Reading substitutions in a minibinder against peptidyl-tRNA hydrolase

The target is peptidyl-tRNA hydrolase, an enzyme that frees tRNA from unfinished peptides. The site is largely helical, running from a lysine-rich patch, across a stretch of small side chains, to a hydrophobic surface bordered by more positive charges.

Target sequence: MTKQVIVVRKDLKMKKGKMTAQGSHSSLGVFLQMMNNGKSLREETPEIVNGSYTLKLDVTVGSDLDDWLRGVFRKITLAVNSEEELMDIYFKAKDRGIPVVLIEDSGLTVFNGVKTKTCLAIGPYNSEEIDKITGHLPLMS

Starting binder, 74 residues long: GLQEEIDALDDEVLALAKQVFANMEKWLRLILAHNDDPGSQKLKQQVDAQFAKLMRVVNKLTATERRFDAAEAQ

Predicted structure:
């Protein structure tokens, strides 16, 4: 069984719209990273030909990505209560080689205008392996 | 007031974000089918355009939130 997990900072008290937007950003970001050799489009832009570029997603038959794409696009949203907790999850996913994208949004800056890490997405990947990283976290609700 | 404007912008952001998710899922399904015809590329372009619009509205929402926070600090 496979899933994508979105981890959001509940302590930021984002309204539902903004939280969902951050989730969509992180989820899309994982696929764009997969299509660009592990780099975001900001880090490395593909070759532009006649005003366009092409991204391809390589899907190995029987892989976790294949399983997730053939299913219902299972997504789970979980909560953390601090930047420290969010970053702990991020580095654990990175260390295990699990696809992960962190979102930093300057628009959620406190009064001082500091950029804010708001959420991340992990996977799609094997659910049991993701649970080793995130299984202790509560659902975002 | 600013609070009502924030709520309205957040509702618009939610609607756009749901559209982004829905179209992203359709696009990913077409990749699975190994379909690189014009329909797949058009849907990818639509996802990109919808995401760009989503981010513009998020930025407006954020700017409005900053104005609200500044007013409360007085």
């Amino acid at each position: 069984m496979t899933k994508q997990v979105i981890v959001v900072r509940k302590d930021l008290k984002m309204k539902k719209g903004k939280m969902t937007a951050q989730g969509s950003h992180s989820s899309l970001g994982v696929f764009l990273q997969m299509m660009n050799n592990g780099k975001s489009l900001r880090e490395e832009t593909p070759e532009i030909v006649n005003g366009s570029y092409t991204l391809k997603l390589d899907v190995t038959v029987g892989s976790d990505l294949d399983d997730w794409l053939r299913g219902v696009f299972r997504k789970i949203t979980l909560a953390v209560n601090s930047e420290e907790e969010l970053m702990d999850i991020y580095f654990k996913a990175k260390d295990r080689g699990i696809p992960v994208v962190l979102i930093e949004d300057s628009g959620l800056t406190v009064f001082n205008g500091v950029k804010t890490k708001t959420c991340l997405a992990i996977g799609p990947y094997n659910s049991e392996e993701i649970d080793k990283i995130t299984g202790h976290l509560p659902l975002m609700s | 007031g600013l609070q009502e404007e924030i709520d309205a912008l957040d509702d618009e952001v939610l609607a756009l974000a749901k559209q982004v998710f829905a179209n992203m899922e359709k696009w990913l399904r077409l990749i699975l089918a190994h379909n690189d015809d014009p329909g797949s590329q058009k849907l990818k372009q639509q996802v990109d355009a919808q995401f760009a619009k989503l981010m513009r509205v998020v930025n407006k929402l954020t700017a409005t939130e900053r104005r609200f926070d500044a007013a409360e600090a007085q």

Initially, the binder's first helix makes most of the contacts and its second helix supplies the rest. Every structure here is predicted, and every outcome comes from comparing modelled interfaces rather than from measurement. Each substitution is made in the current lead, meaning the best design so far.

1. If arginine 29 is changed to lysine, binding is predicted to be poorer. Arg29, on the binder's first helix, lies against target Phe73 and hydrogen-bonds to the backbone of target Gly71. Lysine keeps both contacts and the positive charge, and even adds a bond to the backbone of target Leu69. The contacts therefore do not explain the loss. The starting design remains the current lead.

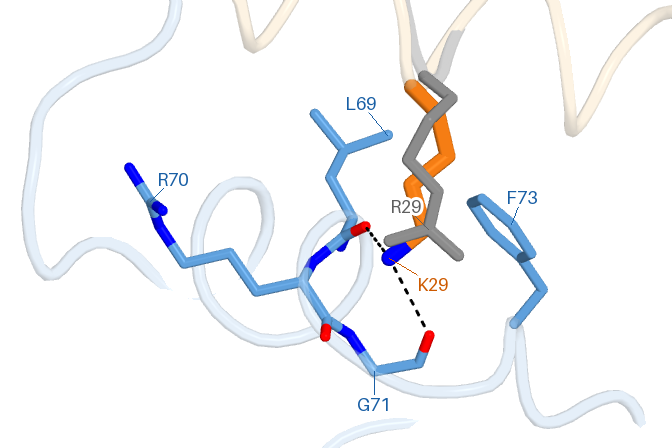
Arginine 29 to lysine, with the old side chain in gray, the new one in orange, and target Leu69, Arg70, Gly71 and Phe73 in blue. The close-ups each come from a single predicted structure, whose polar contacts are dashed; the discussion ignores those that don't recur across predictions.

2. Predicted affinity after changing leucine 32 to tryptophan stands below that of the current lead. Both side chains reach from the first helix to target Leu69 and Arg70, and tryptophan adds a hydrogen bond to target Asp66. However, binder Leu28 loses touch with target Leu69, and binder Phe21 with target Ser27. The large ring may gain its bond at the expense of packing elsewhere.

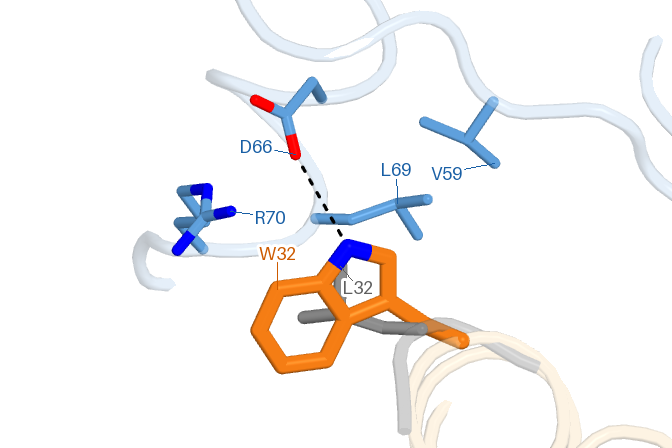
Leucine 32 to tryptophan, beside target Val59, Asp66, Leu69 and Arg70.

3. In the modelled complex, arginine 29 to tryptophan is a strongly affinity-reducing substitution. The binder can no longer be placed reliably, so there are no new contacts to read. A rigid, uncharged ring is plausibly a poor replacement for the flexible, charged chain that reaches target Gly71 and Phe73.

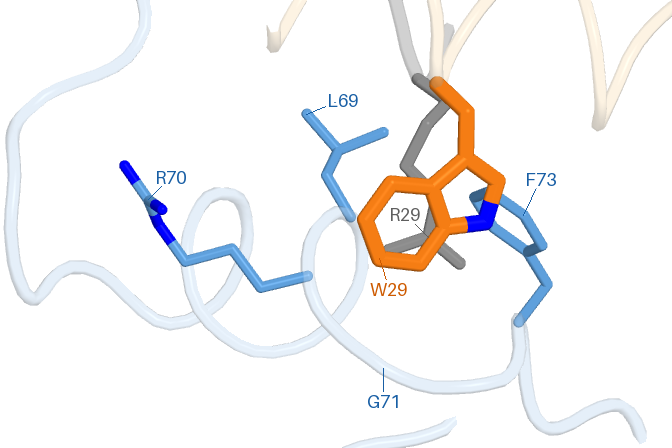
Arginine 29 to tryptophan, near target Leu69, Arg70, Gly71 and Phe73.

4. If leucine 32 is changed to phenylalanine, binding is expected to weaken. The ring still meets target Leu69 and Arg70, but binder Leu28 again loses its contact with Leu69. Both aromatic replacements share this side effect, which suggests that extra bulk at position 32 disturbs the packing one helical turn away.

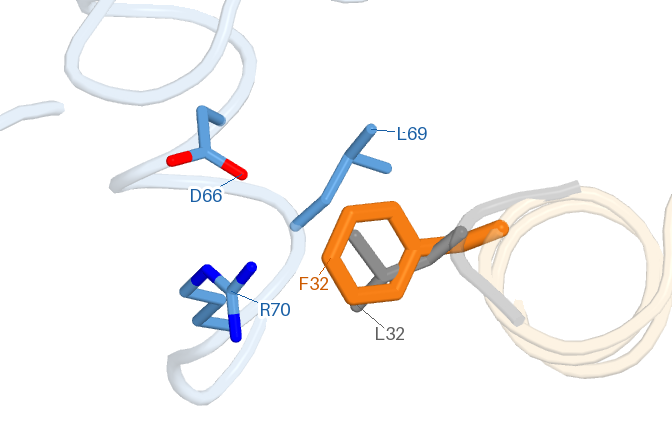
Leucine 32 to phenylalanine, with target Asp66, Leu69 and Arg70.

5. Computed affinity after changing arginine 66 to lysine stands about level with that of the current lead. Arg66, on the binder's second helix, only grazes target Gly107 and Thr109, and lysine grazes Thr109 alone. With the charge preserved and so little contact involved, there is probably little to gain or lose. The substitution is not kept.

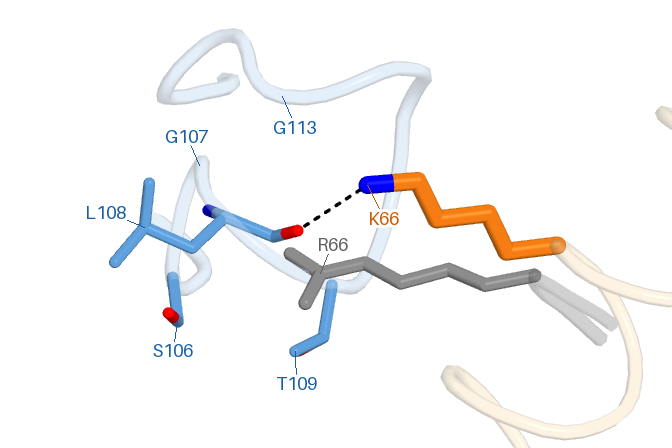
Arginine 66 to lysine, near target Gly107, Leu108 and Thr109.

6. Glutamate 25 to aspartate is predicted to be an affinity-reducing substitution. Binder Glu25, on the first helix, rests against target Phe73 and forms a salt bridge with target Lys75. Aspartate retains both interactions, so no missing contact accounts for the result. Being one methylene shorter, it may make them with less favorable geometry.

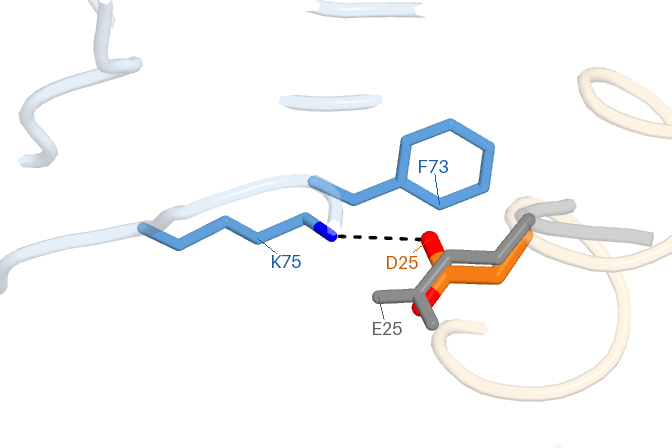
Glutamate 25 to aspartate, with target Phe73 and Lys75.

7. If glutamate 25 is changed to isoleucine, modelled binding is much poorer. The binder's position becomes uncertain, but isoleucine has no charge with which to replace the salt bridge to target Lys75. Taken with the aspartate design, this suggests that the position needs a negative charge first, and glutamate's reach second.

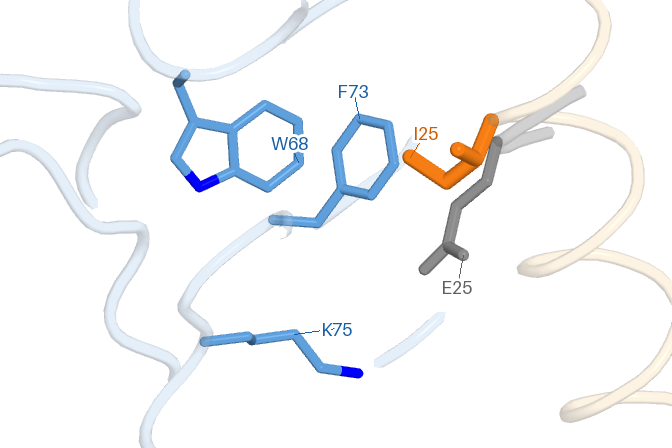
Glutamate 25 to isoleucine, beside target Trp68, Phe73 and Lys75.

8. Predicted affinity after changing leucine 61 to proline falls far below that of the current lead. Binder Leu61 lies against target Lys18, whereas the proline design yields no dependable arrangement of the two proteins. Proline lacks the backbone amide hydrogen that a helix uses for bonding, so it probably distorts the second helix as well as removing leucine's packing surface.

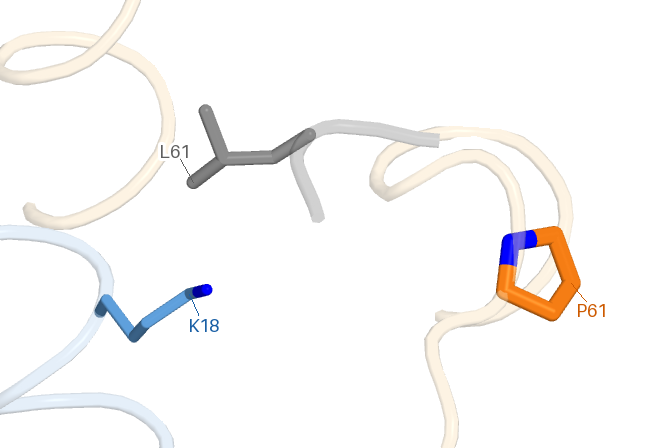
Leucine 61 to proline, laid onto the earlier design's pose, with target Lys18.

9. Valine 13 to isoleucine is computed to be a strongly affinity-reducing substitution. Both side chains, on the first helix, sit against target Gly17, so the contacts alone do not explain so large a drop. Because glycine has no side chain, the binder here approaches the target's backbone directly, and there may be no room for even one more carbon.

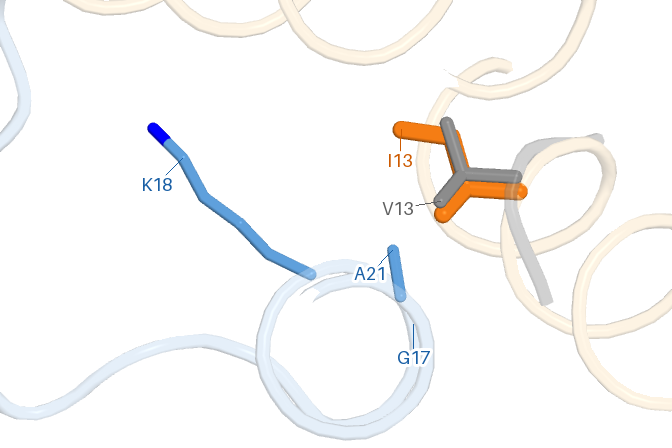
Valine 13 to isoleucine, near target Gly17, Lys18 and Ala21.

10. If aspartate 7 is changed to lysine, binding is expected to be far weaker. Asp7, near the start of the binder's first helix, forms a salt bridge with target Lys15. The new design has no trustworthy placement, but the likely cause is charge reversal: an attraction gives way to a repulsion beside the target's lysine-rich patch.

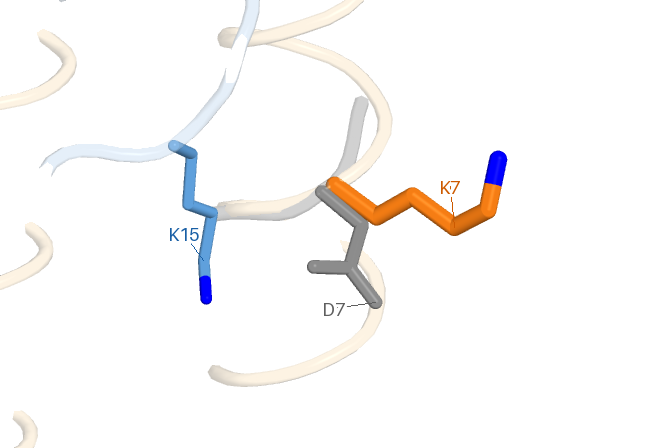
Aspartate 7 to lysine, with target Lys15.

11. Modelled affinity after changing arginine 29 to valine stands below that of the current lead. Valine still touches target Phe73, but its side chain cannot hydrogen-bond to the backbone of target Gly71. That loss may contribute, although lysine keeps the bond and also fares worse. The three replacements together suggest a preference for arginine's particular combination of length, shape and charge.

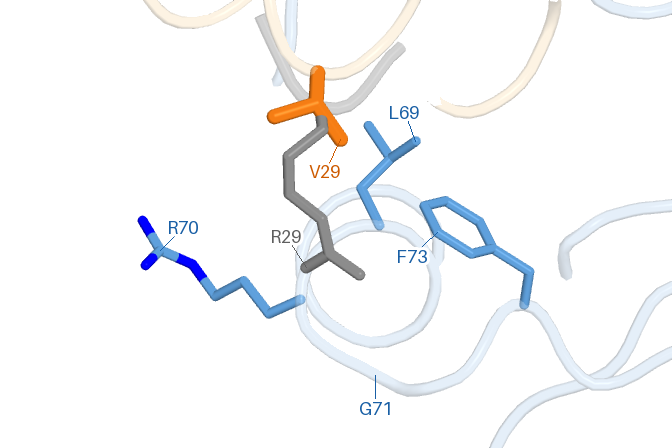
Arginine 29 to valine, beside target Leu69, Arg70, Gly71 and Phe73.

12. For the modelled complex, threonine 62 to isoleucine is a sharply affinity-reducing change. Binder Thr62, on the second helix, hydrogen-bonds to target Lys18 and touches target Gly107. With isoleucine, the prediction does not settle on a reliable complex. Both residues branch near the backbone, so the missing hydroxyl or the added bulk is the more likely cause.

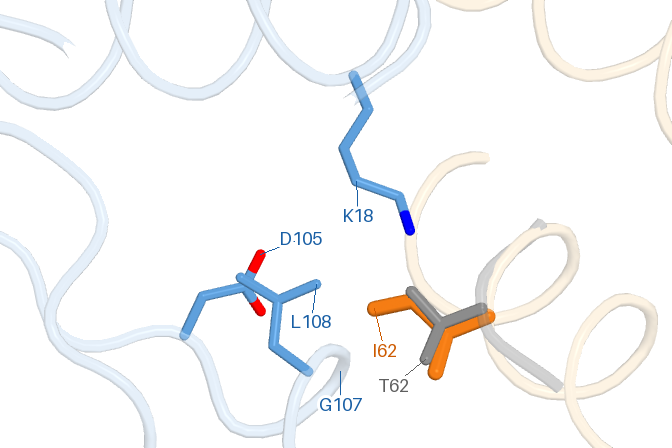
Threonine 62 to isoleucine, with target Lys18, Asp105, Gly107 and Leu108.

13. If aspartate 10 is changed to histidine, predicted binding is much poorer. Binder Asp10, on the first helix, nestles against target Lys15 and Gly17 and hydrogen-bonds to the backbone of target Gly17 and Lys18. A small carboxylate suits the backbone amides exposed at the start of a helix. Histidine is larger and lacks the negative charge, which may be why this design cannot be positioned with confidence.

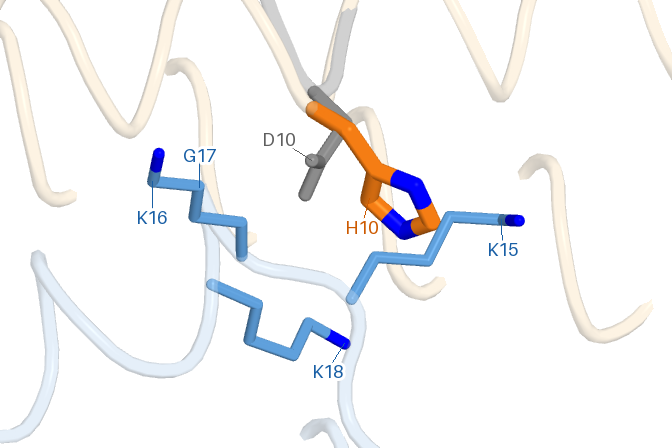
Aspartate 10 to histidine, laid onto the earlier design's pose, with target Lys15, Lys16, Gly17 and Lys18.

14. Predicted affinity after changing lysine 44 to glutamine stands far above that of the current lead. Lys44, on the binder's second helix, only brushes target Tyr53 and Leu55. Glutamine hydrogen-bonds to the backbone of both and rests against Leu55. Its amide can both donate and accept hydrogen bonds, which probably suits exposed backbone better than lysine's donor-only tip. This design becomes the current lead, and Gln44 is carried forward.

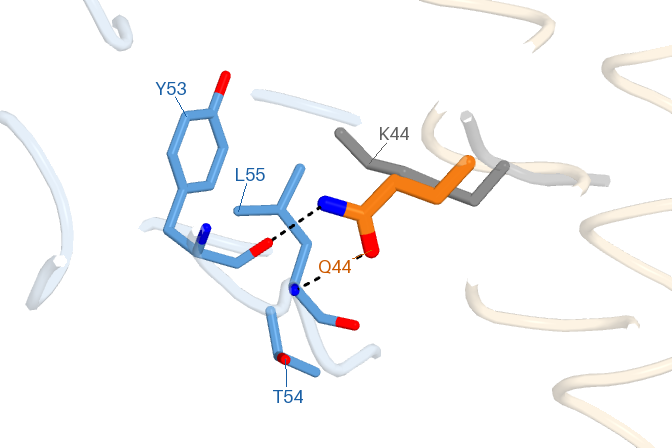
Lysine 44 to glutamine, beside target Tyr53, Thr54 and Leu55.

15. Aspartate 10 to tyrosine is predicted to be a strongly affinity-reducing substitution. As with histidine, no reliable placement emerges. Two different rings now fail where aspartate bonds to the backbone of target Gly17 and Lys18, supporting the inference that this spot wants a compact, negatively charged acceptor. Neither design separates the effect of size from that of charge.

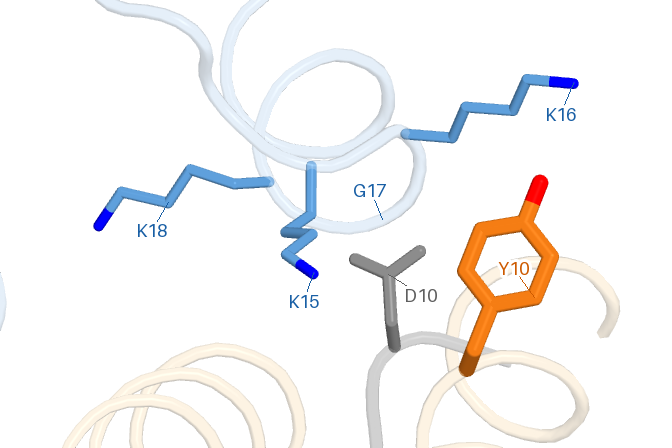
Aspartate 10 to tyrosine, near target Lys15, Lys16, Gly17 and Lys18.

16. If alanine 15 is changed to arginine, binding is expected to be much better. Neither residue at this first-helix position makes a consistent contact with the target, but the binder shifts. Binder Trp27 gains contact with target Phe31, binder Leu28 reaches target Phe73, and binder Asp36 forms a salt bridge with target Arg70. In exchange, binder Phe21 leaves target Gly23, binder Arg29 loses its bond to target Gly71, and binder Gln44 no longer rests against target Leu55. The benefit appears to be indirect, and the contacts do not show why arginine prompts the shift. This design becomes the current lead, carrying both Arg15 and Gln44.

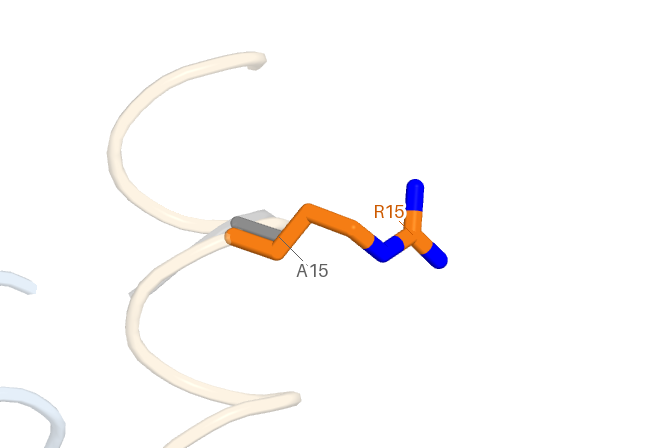
Alanine 15 to arginine, with no target residue close enough to be drawn.

17. Computed affinity after changing tryptophan 27 to phenylalanine stands roughly level with that of the current lead. Binder Trp27, on the first helix, touches target Phe31 and Met35, while the smaller ring keeps only Met35. Elsewhere, binder Phe51 gains contact with target Tyr53, which may offset the loss. The substitution is not carried forward.

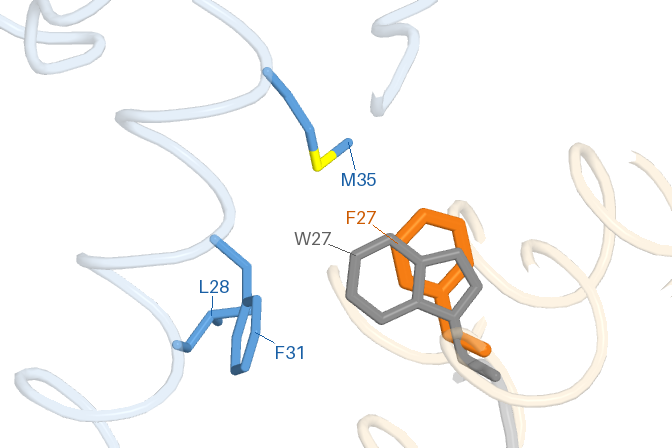
Tryptophan 27 to phenylalanine, with target Leu28, Phe31 and Met35.

The best design overall combines lysine 44 to glutamine with alanine 15 to arginine. It is predicted to bind far better than the starting design, and its interface is modelled with confidence.

Final sequence: GLQEEIDALDDEVLRLAKQVFANMEKWLRLILAHNDDPGSQKLQQQVDAQFAKLMRVVNKLTATERRFDAAEAQ

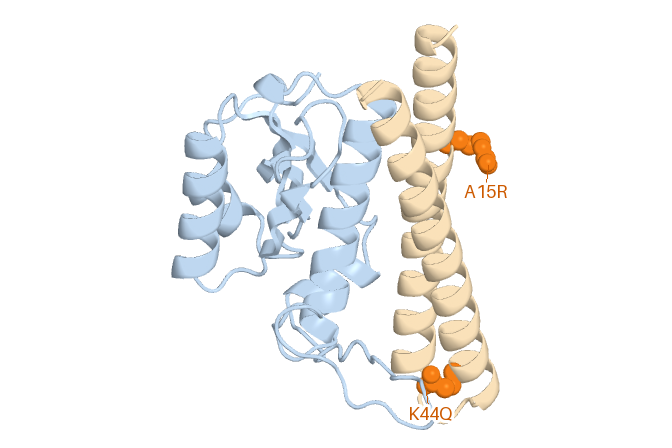
The whole final complex, with the target in pale blue, the binder in pale orange, and the substituted side chains Arg15 and Gln44 as orange spheres.

The predictions favor a binder that meets this target's positive charges with acidic side chains. On the first helix, Asp7 pairs with target Lys15, Glu25 with target Lys75 and Asp36 with target Arg70, while Asp10 bonds to the target backbone at Gly17 and Lys18. In the final model, binder Glu65 and Asp69 also pair with target Lys18, though both lie near the like charge of target Asp105. Of these binder positions, only 7, 10 and 25 are tested by substitution.

For packing, the predictions favor a compact valine at binder position 13, arginine at 29 against target Phe73, and leucine at 32 and 61. Binder Phe21, Met24, Leu28, Ile31 and Phe51 supply further hydrophobic contact, although they go untested, and either tryptophan or phenylalanine serves at 27. Glutamine at 44, threonine at 62 and arginine at 15 are also favored, even though none is among the final model's main contacts.

The changes to avoid, according to the predictions, are removing, reversing or shortening the tested acids, adding bulk at binder positions 10, 13, 32 or 62, exchanging Arg29 for lysine, valine or tryptophan, and putting proline into the second helix.